# Designing a minibinder against a MIP18 family-like domain-containing protein

The target is a MIP18 family-like domain-containing protein.

Target sequence: MTKRQVEAVLRGVMDPELGVNIVDLGLIYKIEINEQETMSKVRIVMTLTTPGCPLGGWFVDKVTEAVAEGLKLDKSQVTVEISFDPPWNQELMSEEAKAQLGF

Starting binder sequence: SRYWRYYRRLKRLFDRLKRKYPGRYAMYLDHVLDVFEYMIKKAERGEYDRREVERIYRHFERKAKRIKNPEVREGVYQMLDYVEELFLN

Predicted structure:
């Protein structure tokens, strides 16, 4: 299992208001893969575009489910954390996302 | 359970609305239903958080007021009524 494979799954997760996937929005801060002989674990650190967003818990669940399903992992192998350090800003978006949103 | 009966009622309504209003409205209704399902799953796992549910409620209430299509707006209000009945009373 590779970081690129995890990113590919995450590109399938959309921000429902902006219509852009969470990788291109620059919401993914860290992907850590801990490969062990019998079980791999994936840790994802992500942010939200606004600190007051009430859907943080929903996003954690959506990302956990997407990664577990996409990589055929048990949910206990996937940890998703929300961090606002550093705070998200528009410069974290990909060039494609900036162009799509008229930036 | 009572939660999943409400979920199925909401899903039937949203499926009708999505057939009538495809595109952006249909995607939004899918999102609304997904968040409703999330709240049900949290409650079933014993992870219910009233403050989180109240914030979600206000979020969708504010968004619904901006929906110009009256049938889609009423569909979101139906979800809000179910949230209140199931989680906020």
């Amino acid at each position: 299992m590779t970081k690129r494979q995890v990113e590919a799954v995450l590109r399938g997760v959309m921000d429902p208001e902006l219509g852009v996937n969470i990788v291109d929005l620059g919401l993914i801060y860290k992907i850590e893969i801990n490969e062990q002989e019998t079980m791999s674990k994936v840790r994802i650190v992500m942010t939200l575009t606004t600190p007051g967003c009430p859907l943080g818990g929903w996003f954690v669940d959506k990302v956990t489910e997407a990664v577990a399903e996409g990589l055929k992992l048990d949910k206990s192998q996937v940890t998703v954390e929300i961090s606002f350090d550093p705070p998200w800003n528009q410069e974290l978006m990909s060039e494609e996302a900036k162009a799509q949103l008229g930036f | 359970s009572r939660y999943w009966r409400y979920y199925r009622r909401l899903k039937r309504l949203f499926d009708r609305l999505k057939r009538k209003y495809p595109g952006r409205y249909a995607m939004y209704l899918d999102h609304v239903l997904d968040v409703f399902e999330y709240m049900i799953k949290k409650a079933e796992r014993g992870e219910y958080d009233r403050r989180e549910v109240e914030r979600i409620y206000r979020h969708f209430e504010r968004k619904a007021k901006r929906i110009k299509n009256p049938e889609v707006r009423e569909g979101v209000y139906q979800m809000l009524d179910y949230v209140e009945e199931l989680f906020l009373n």

All structures and binding effects described here are computational predictions, with no experimental measurements behind them.

## Helices 2 and 3 around target W58 and L55

The first variant puts H31K+Y38Q+R45Q+I56V into the binder. Originally, H31 rests against target P16 and W58, Y38 lies over target G57, W58 and D61, R45 forms a salt bridge with target D61, and I56 touches target L55. Predicted affinity falls sharply, and the binder cannot be placed reliably. Replacing rings with flexible polar chains probably removes useful packing, though no single mutation can be blamed.

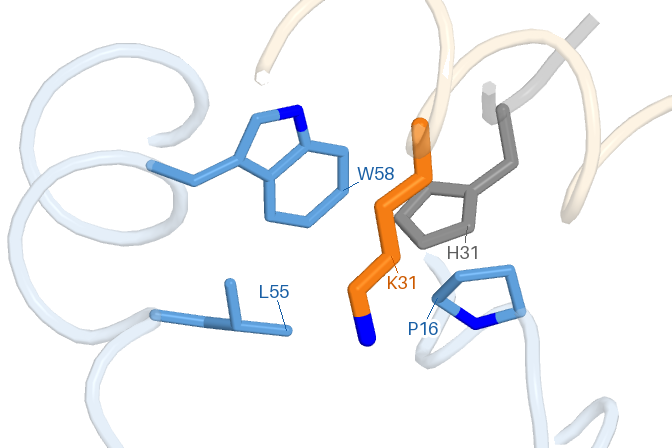
H31K beside target P16, L55 and W58, with the old side chain in gray, the new one in orange and target residues in blue. Only one of the repeated predictions is pictured each time, with dashes for its possible hydrogen bonds; the description keeps to bonds found in a majority of the models.

Next comes R45K+E52H+R55E+F60P, again on the starting design. R45 pairs with target D61, while E52, R55 and F60 graze target G57, P54 and L55, respectively. The result is a large decrease in predicted affinity, with no dependable binding geometry. Proline lacks the backbone hydrogen that a helix needs, so damage to helix 3 is one plausible cause.

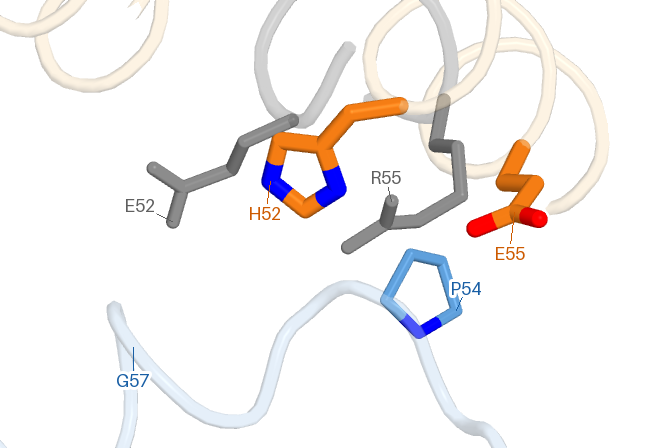
E52H+R55E near target P54 and G57.

H31F+V53T changes the histidine against target P16 and W58, along with a valine that has no lasting target contact. Predicted affinity rises, and this variant becomes the running best. F31 keeps the histidine's partners and adds target E17 and L55, although binder K63 loses its salt bridge to target E17. A nonpolar ring likely suits this patch of proline, leucine and tryptophan, but a contribution from T53, still out of contact, cannot be excluded.

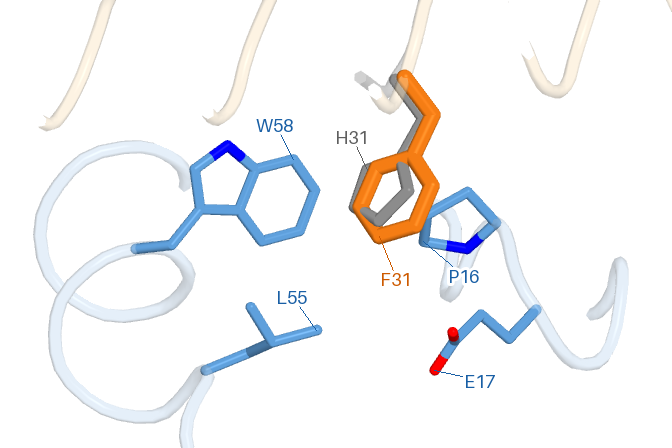
H31F among target P16, E17, L55 and W58.

On that background, Y38E+K63E replaces the tyrosine covering target G57, W58 and D61 and a lysine now only brushing target E17. Predicted affinity decreases. E38 disengages, E63 sits close to the like charge of target E17, and binder R45 loses its bridge to target D61. Binder M27, Y28 and H59 gain packing, but apparently too little to offset a lost ring and acids placed near acids.

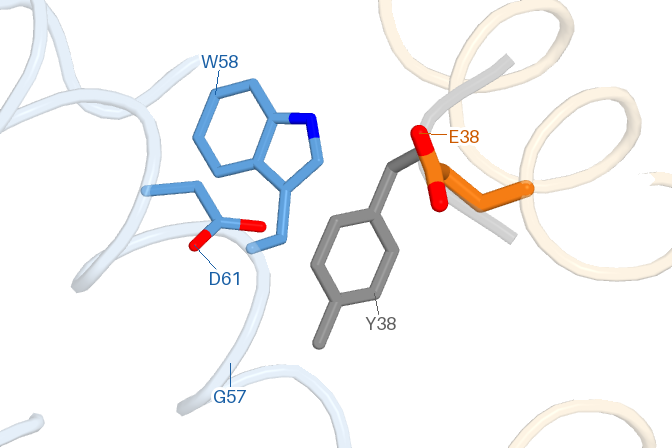
Y38E with target G57, W58 and D61.

In D34W+R55V+H59M+K63A, all the original residues are polar. D34 hydrogen-bonds to target W58 and pairs with target K62. R55 and H59 both lean on target P54 and hydrogen-bond to the target's G52 backbone and E17, respectively, while K63 skims target E17. Predicted affinity falls steeply, and no trustworthy placement emerges. The nonpolar replacements cannot reproduce this polar network, which may help orient the binder.

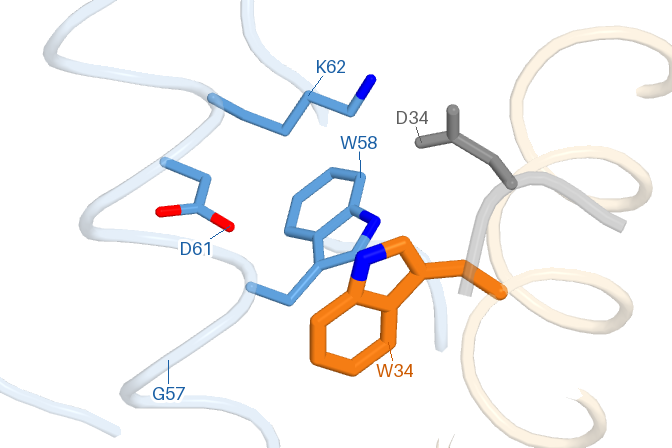
D34W near target G57, W58, D61 and K62.

## The interface rim and the scaffold

E52D+F60H alters light contacts, those of E52 with target P54 and G57 and of F60 with target L55. Here predicted affinity decreases. D52 loses touch with the target, while H60 and binder I56 settle against target L55. The added packing does not explain the loss; perhaps phenylalanine better supports the binder's own fold.

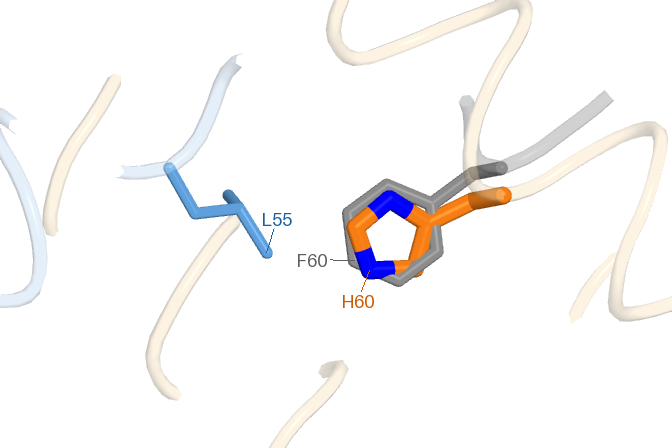
F60H next to target L55.

Neither residue changed in E37K+L86V makes a persistent contact with the target. Predicted affinity increases, so both mutations join the running best. The new side chains also stay out of contact, leaving the gain without a direct explanation. Lysine on helix 2 might complement the target's acidic D61 and E65 from a distance, but its effect is not separated from that of L86V.

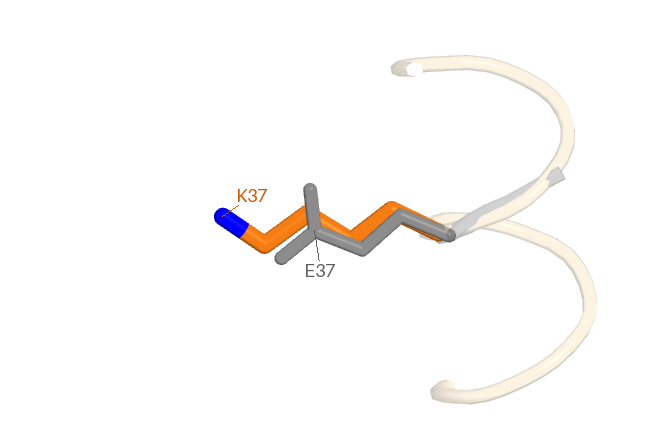
E37K, with no target residue close enough to be drawn.

## Side chains facing target P16, E17 and P54 to D61

Y28H+F31W+Y38N+R45K runs along helix 2. Y28 grazes target E17, F31 sits among target P16, E17, L55 and W58, Y38 covers target G57, W58 and D61, and R45 bridges to target D61. A large fall in predicted affinity follows. W31 keeps the same partners, but H28 and K45 are disengaged, and N38 gives up target G57 while hydrogen-bonding to target D61. Binder K42 takes over the salt bridge, so the loss suggests that similar contacts can hide a poorer fit.

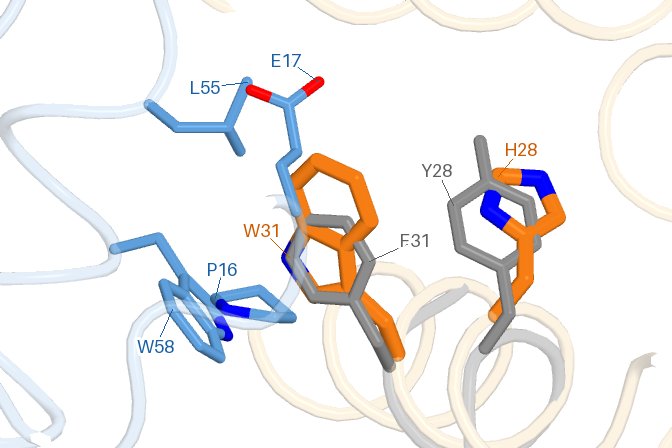
F31W+Y28H with target P16, E17, L55 and W58.

H59Q+F60K replaces a histidine that hydrogen-bonds to target E17 and touches target P54, and a phenylalanine at the edge of target L55. Predicted affinity falls. Q59 retains only the proline contact, while K60 and binder K63 form salt bridges with target E17. Exposed charge pairs compete with water and may not repay the loss of the hydrogen bond and the rings.

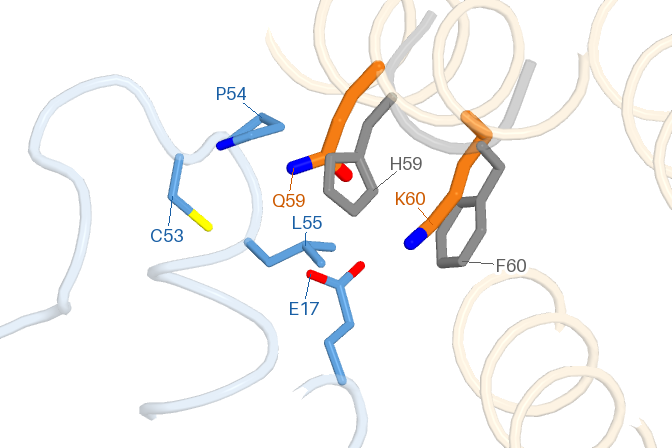
H59Q+F60K near target E17, C53, P54 and L55.

With V35A+Y38F, the changes reach the valine against target L55 and W58 and the tyrosine over target G57, W58 and D61. Relative to the running best, predicted affinity decreases. F38 preserves the tyrosine's packing partners, whereas A35 hardly reaches the valine's. A gap in the hydrophobic contact is a likely cost, although the missing tyrosine hydroxyl may also matter.

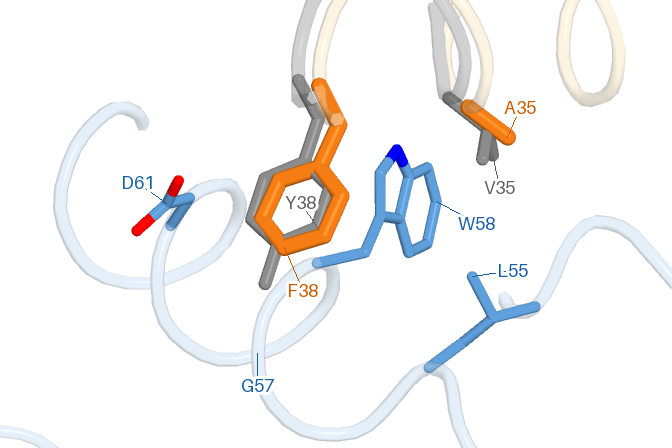
Y38F+V35A beside target L55, G57, W58 and D61.

E52Y+R55K changes a glutamate that skims target P54 and G57 and an arginine resting on target P54. The outcome is a fall in predicted affinity. Both new residues meet target P54, and Y52 hydrogen-bonds to its backbone, but binder R45 loses its salt bridge with target D61. A gain on helix 3 may therefore come at the expense of helix 2.

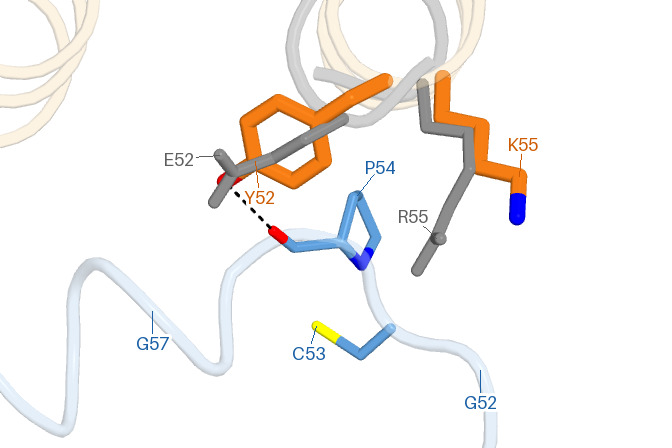
E52Y+R55K with target G52, C53, P54 and G57.

H59F+F60M returns to the histidine contacting target E17 and P54 and the phenylalanine grazing target L55. Predicted affinity decreases. F59 lies against target P54 and L55 but cannot make the histidine's hydrogen bond, and M60 makes no lasting contact. Binder F31 also loses target E17, and binder V35 loses target L55. These losses seem to outweigh a restored bridge from binder K63 to target E17.

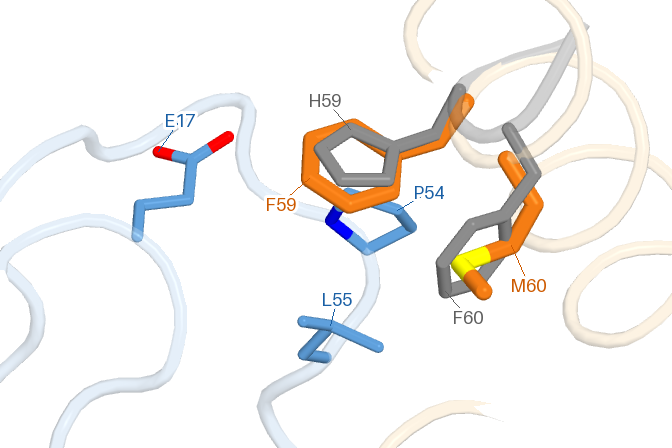
H59F+F60M near target E17, P54 and L55.

In F31T+E52P, the ring among target P16, E17, L55 and W58 is replaced, together with the glutamate brushing target P54 and G57. Predicted affinity falls a long way. T31 reaches only target P16 and W58, and P52 is out of contact. Threonine is probably too small for this patch, and proline may also disturb helix 3.

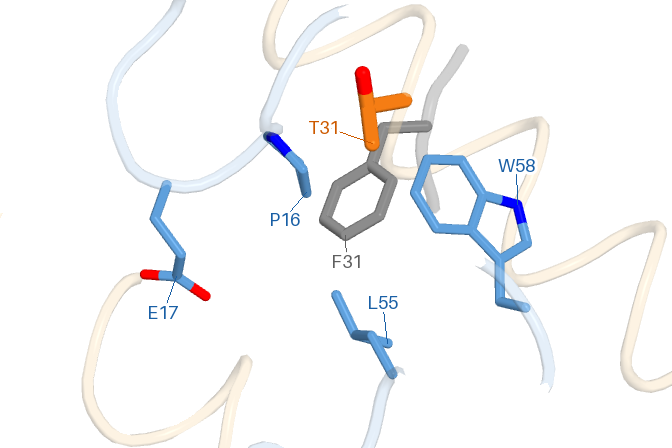
F31T with target P16, E17, L55 and W58.

## Outlying positions and the contacts with target E17, D61 and K62

R24K+A43V+E61R+R66K involves only binder residues that lack a consistent target partner. Predicted affinity rises, and all four mutations are carried forward in the running best. None of the new residues engages the target, and binder V35 even loses its contact with target L55. The contacts do not account for the gain, which might reflect helix packing or a more positive overall charge.

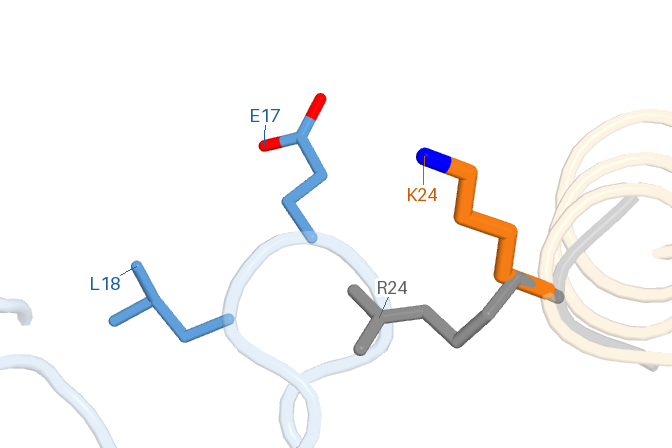
R24K with target E17 and L18.

D34Y+Y38V+R55F+H59V spans both contact helices. D34 bonds to target W58 and K62, Y38 covers target G57, W58 and D61, and R55 and H59 meet target P54, with H59 also bonding to target E17. There is a steep decrease in predicted affinity, and the binder's position becomes uncertain. Removing the polar anchors along with the ring at position 38 probably leaves too little to hold it in register.

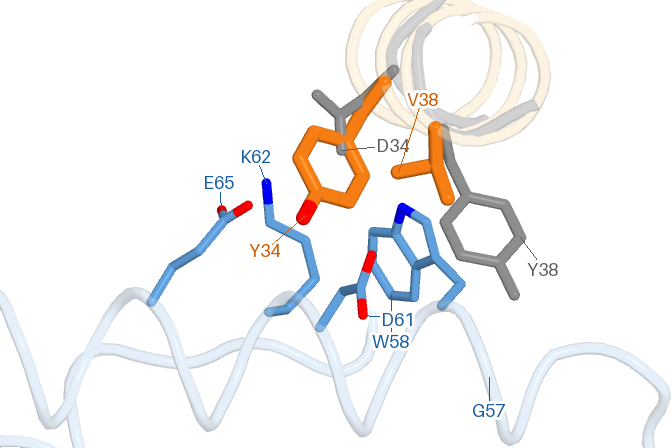
D34Y+Y38V, with the variant laid onto the earlier design's pose, near target G57, W58, D61, K62 and E65.

F31M+R45L exchanges the ring contacting target P16, E17, L55 and W58 and the arginine paired with target D61. Predicted affinity decreases greatly. M31 keeps those partners except target L55, and L45 finds none. A flexible methionine may fill the patch less well than a flat ring, and leucine cannot form a salt bridge; either could dominate.

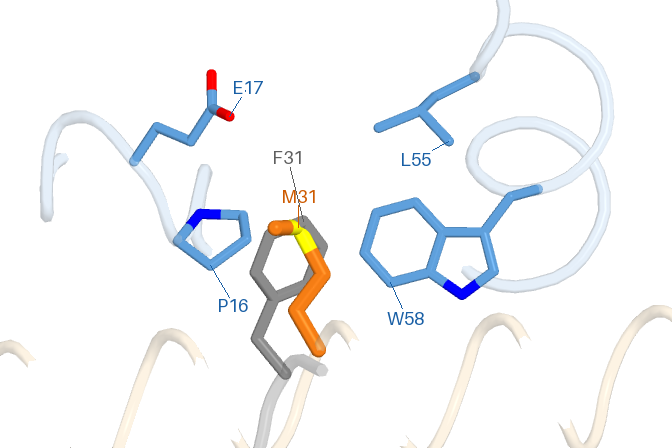
M31, introduced by F31M, among target P16, E17, L55 and W58.

R45Q+F60Y alters the same arginine, bridged to target D61, and a phenylalanine now lightly touching target E17 and L55. Predicted affinity falls. Y60 presses against both and hydrogen-bonds to target E17, which binder F31 no longer contacts. Q45 disengages, while binder K42 and K63 pair with target D61 and E17, respectively. One reading is that these new interactions substitute poorly for the arginine's bridge.

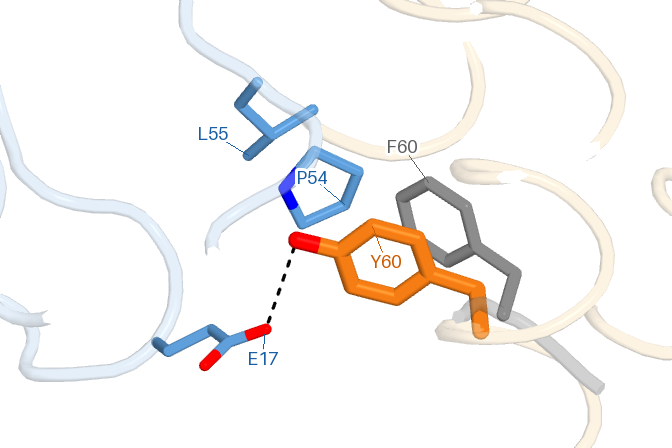
F60Y beside target E17, P54 and L55.

Of the residues changed in K24R+H59Y+M79F+V86L, only H59 engages the target, at its E17 and P54. This variant shows a decrease in predicted affinity. Y59 keeps the histidine's interactions and adds target L55, R24 brushes target E17 and L18, and binder F31 loses target E17. The bulkier tyrosine may shift that glutamate, but M79F and the reversal of two retained mutations are also possible causes.

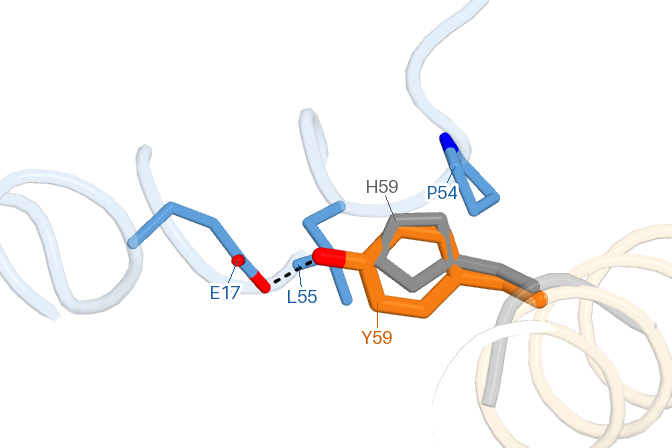
H59Y near target E17, P54 and L55.

## The interface as a whole

The overall best design carries R24K+H31F+E37K+A43V+V53T+E61R+R66K+L86V. Its predicted affinity is far higher than that of the starting binder, and its interface is modelled with confidence.

Final binder sequence: SRYWRYYRRLKRLFDRLKRKYPGKYAMYLDFVLDVFKYMIKKVERGEYDRRETERIYRHFRRKAKKIKNPEVREGVYQMLDYVEEVFLN

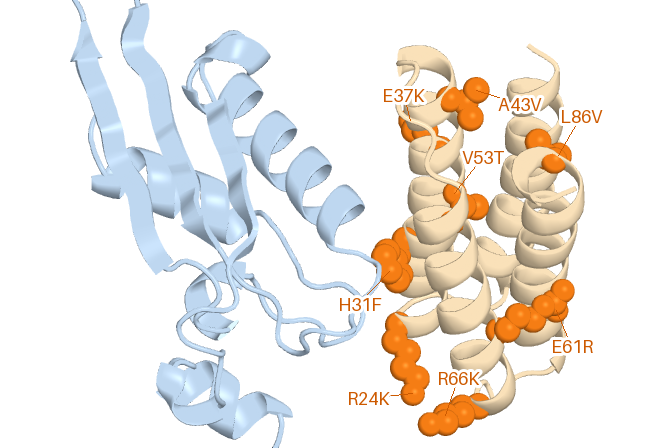
The final complex, with the target in pale blue, the binder in pale orange and side chains that differ from the start as orange spheres.

The predictions favor a hydrophobic center on helix 2: phenylalanine at 31 for target P16, E17, L55 and W58, valine at 35 for target W58, and tyrosine at 38 over target G57, W58 and D61. Complementary charges border it, with binder D34 facing target K62 and binder R45 facing target D61. Binder K41 also pairs with target E65, though it is never varied. On helix 3, binder R55, I56 and H59 surround target P54, and the histidine hydrogen-bonds to target E17. Keeping phenylalanine at 60 is favored despite its light contact, and added positive charge outside the interface may help.

Because mutations come in groups, the cautions are inferences. The predictions argue against replacing the rings at binder positions 31 and 38, shrinking V35, removing the polar groups at 34, 45 and 59, placing acids near target E17 or D61, and putting proline in helix 3. They favor preserving the existing fit over trading it for new contacts.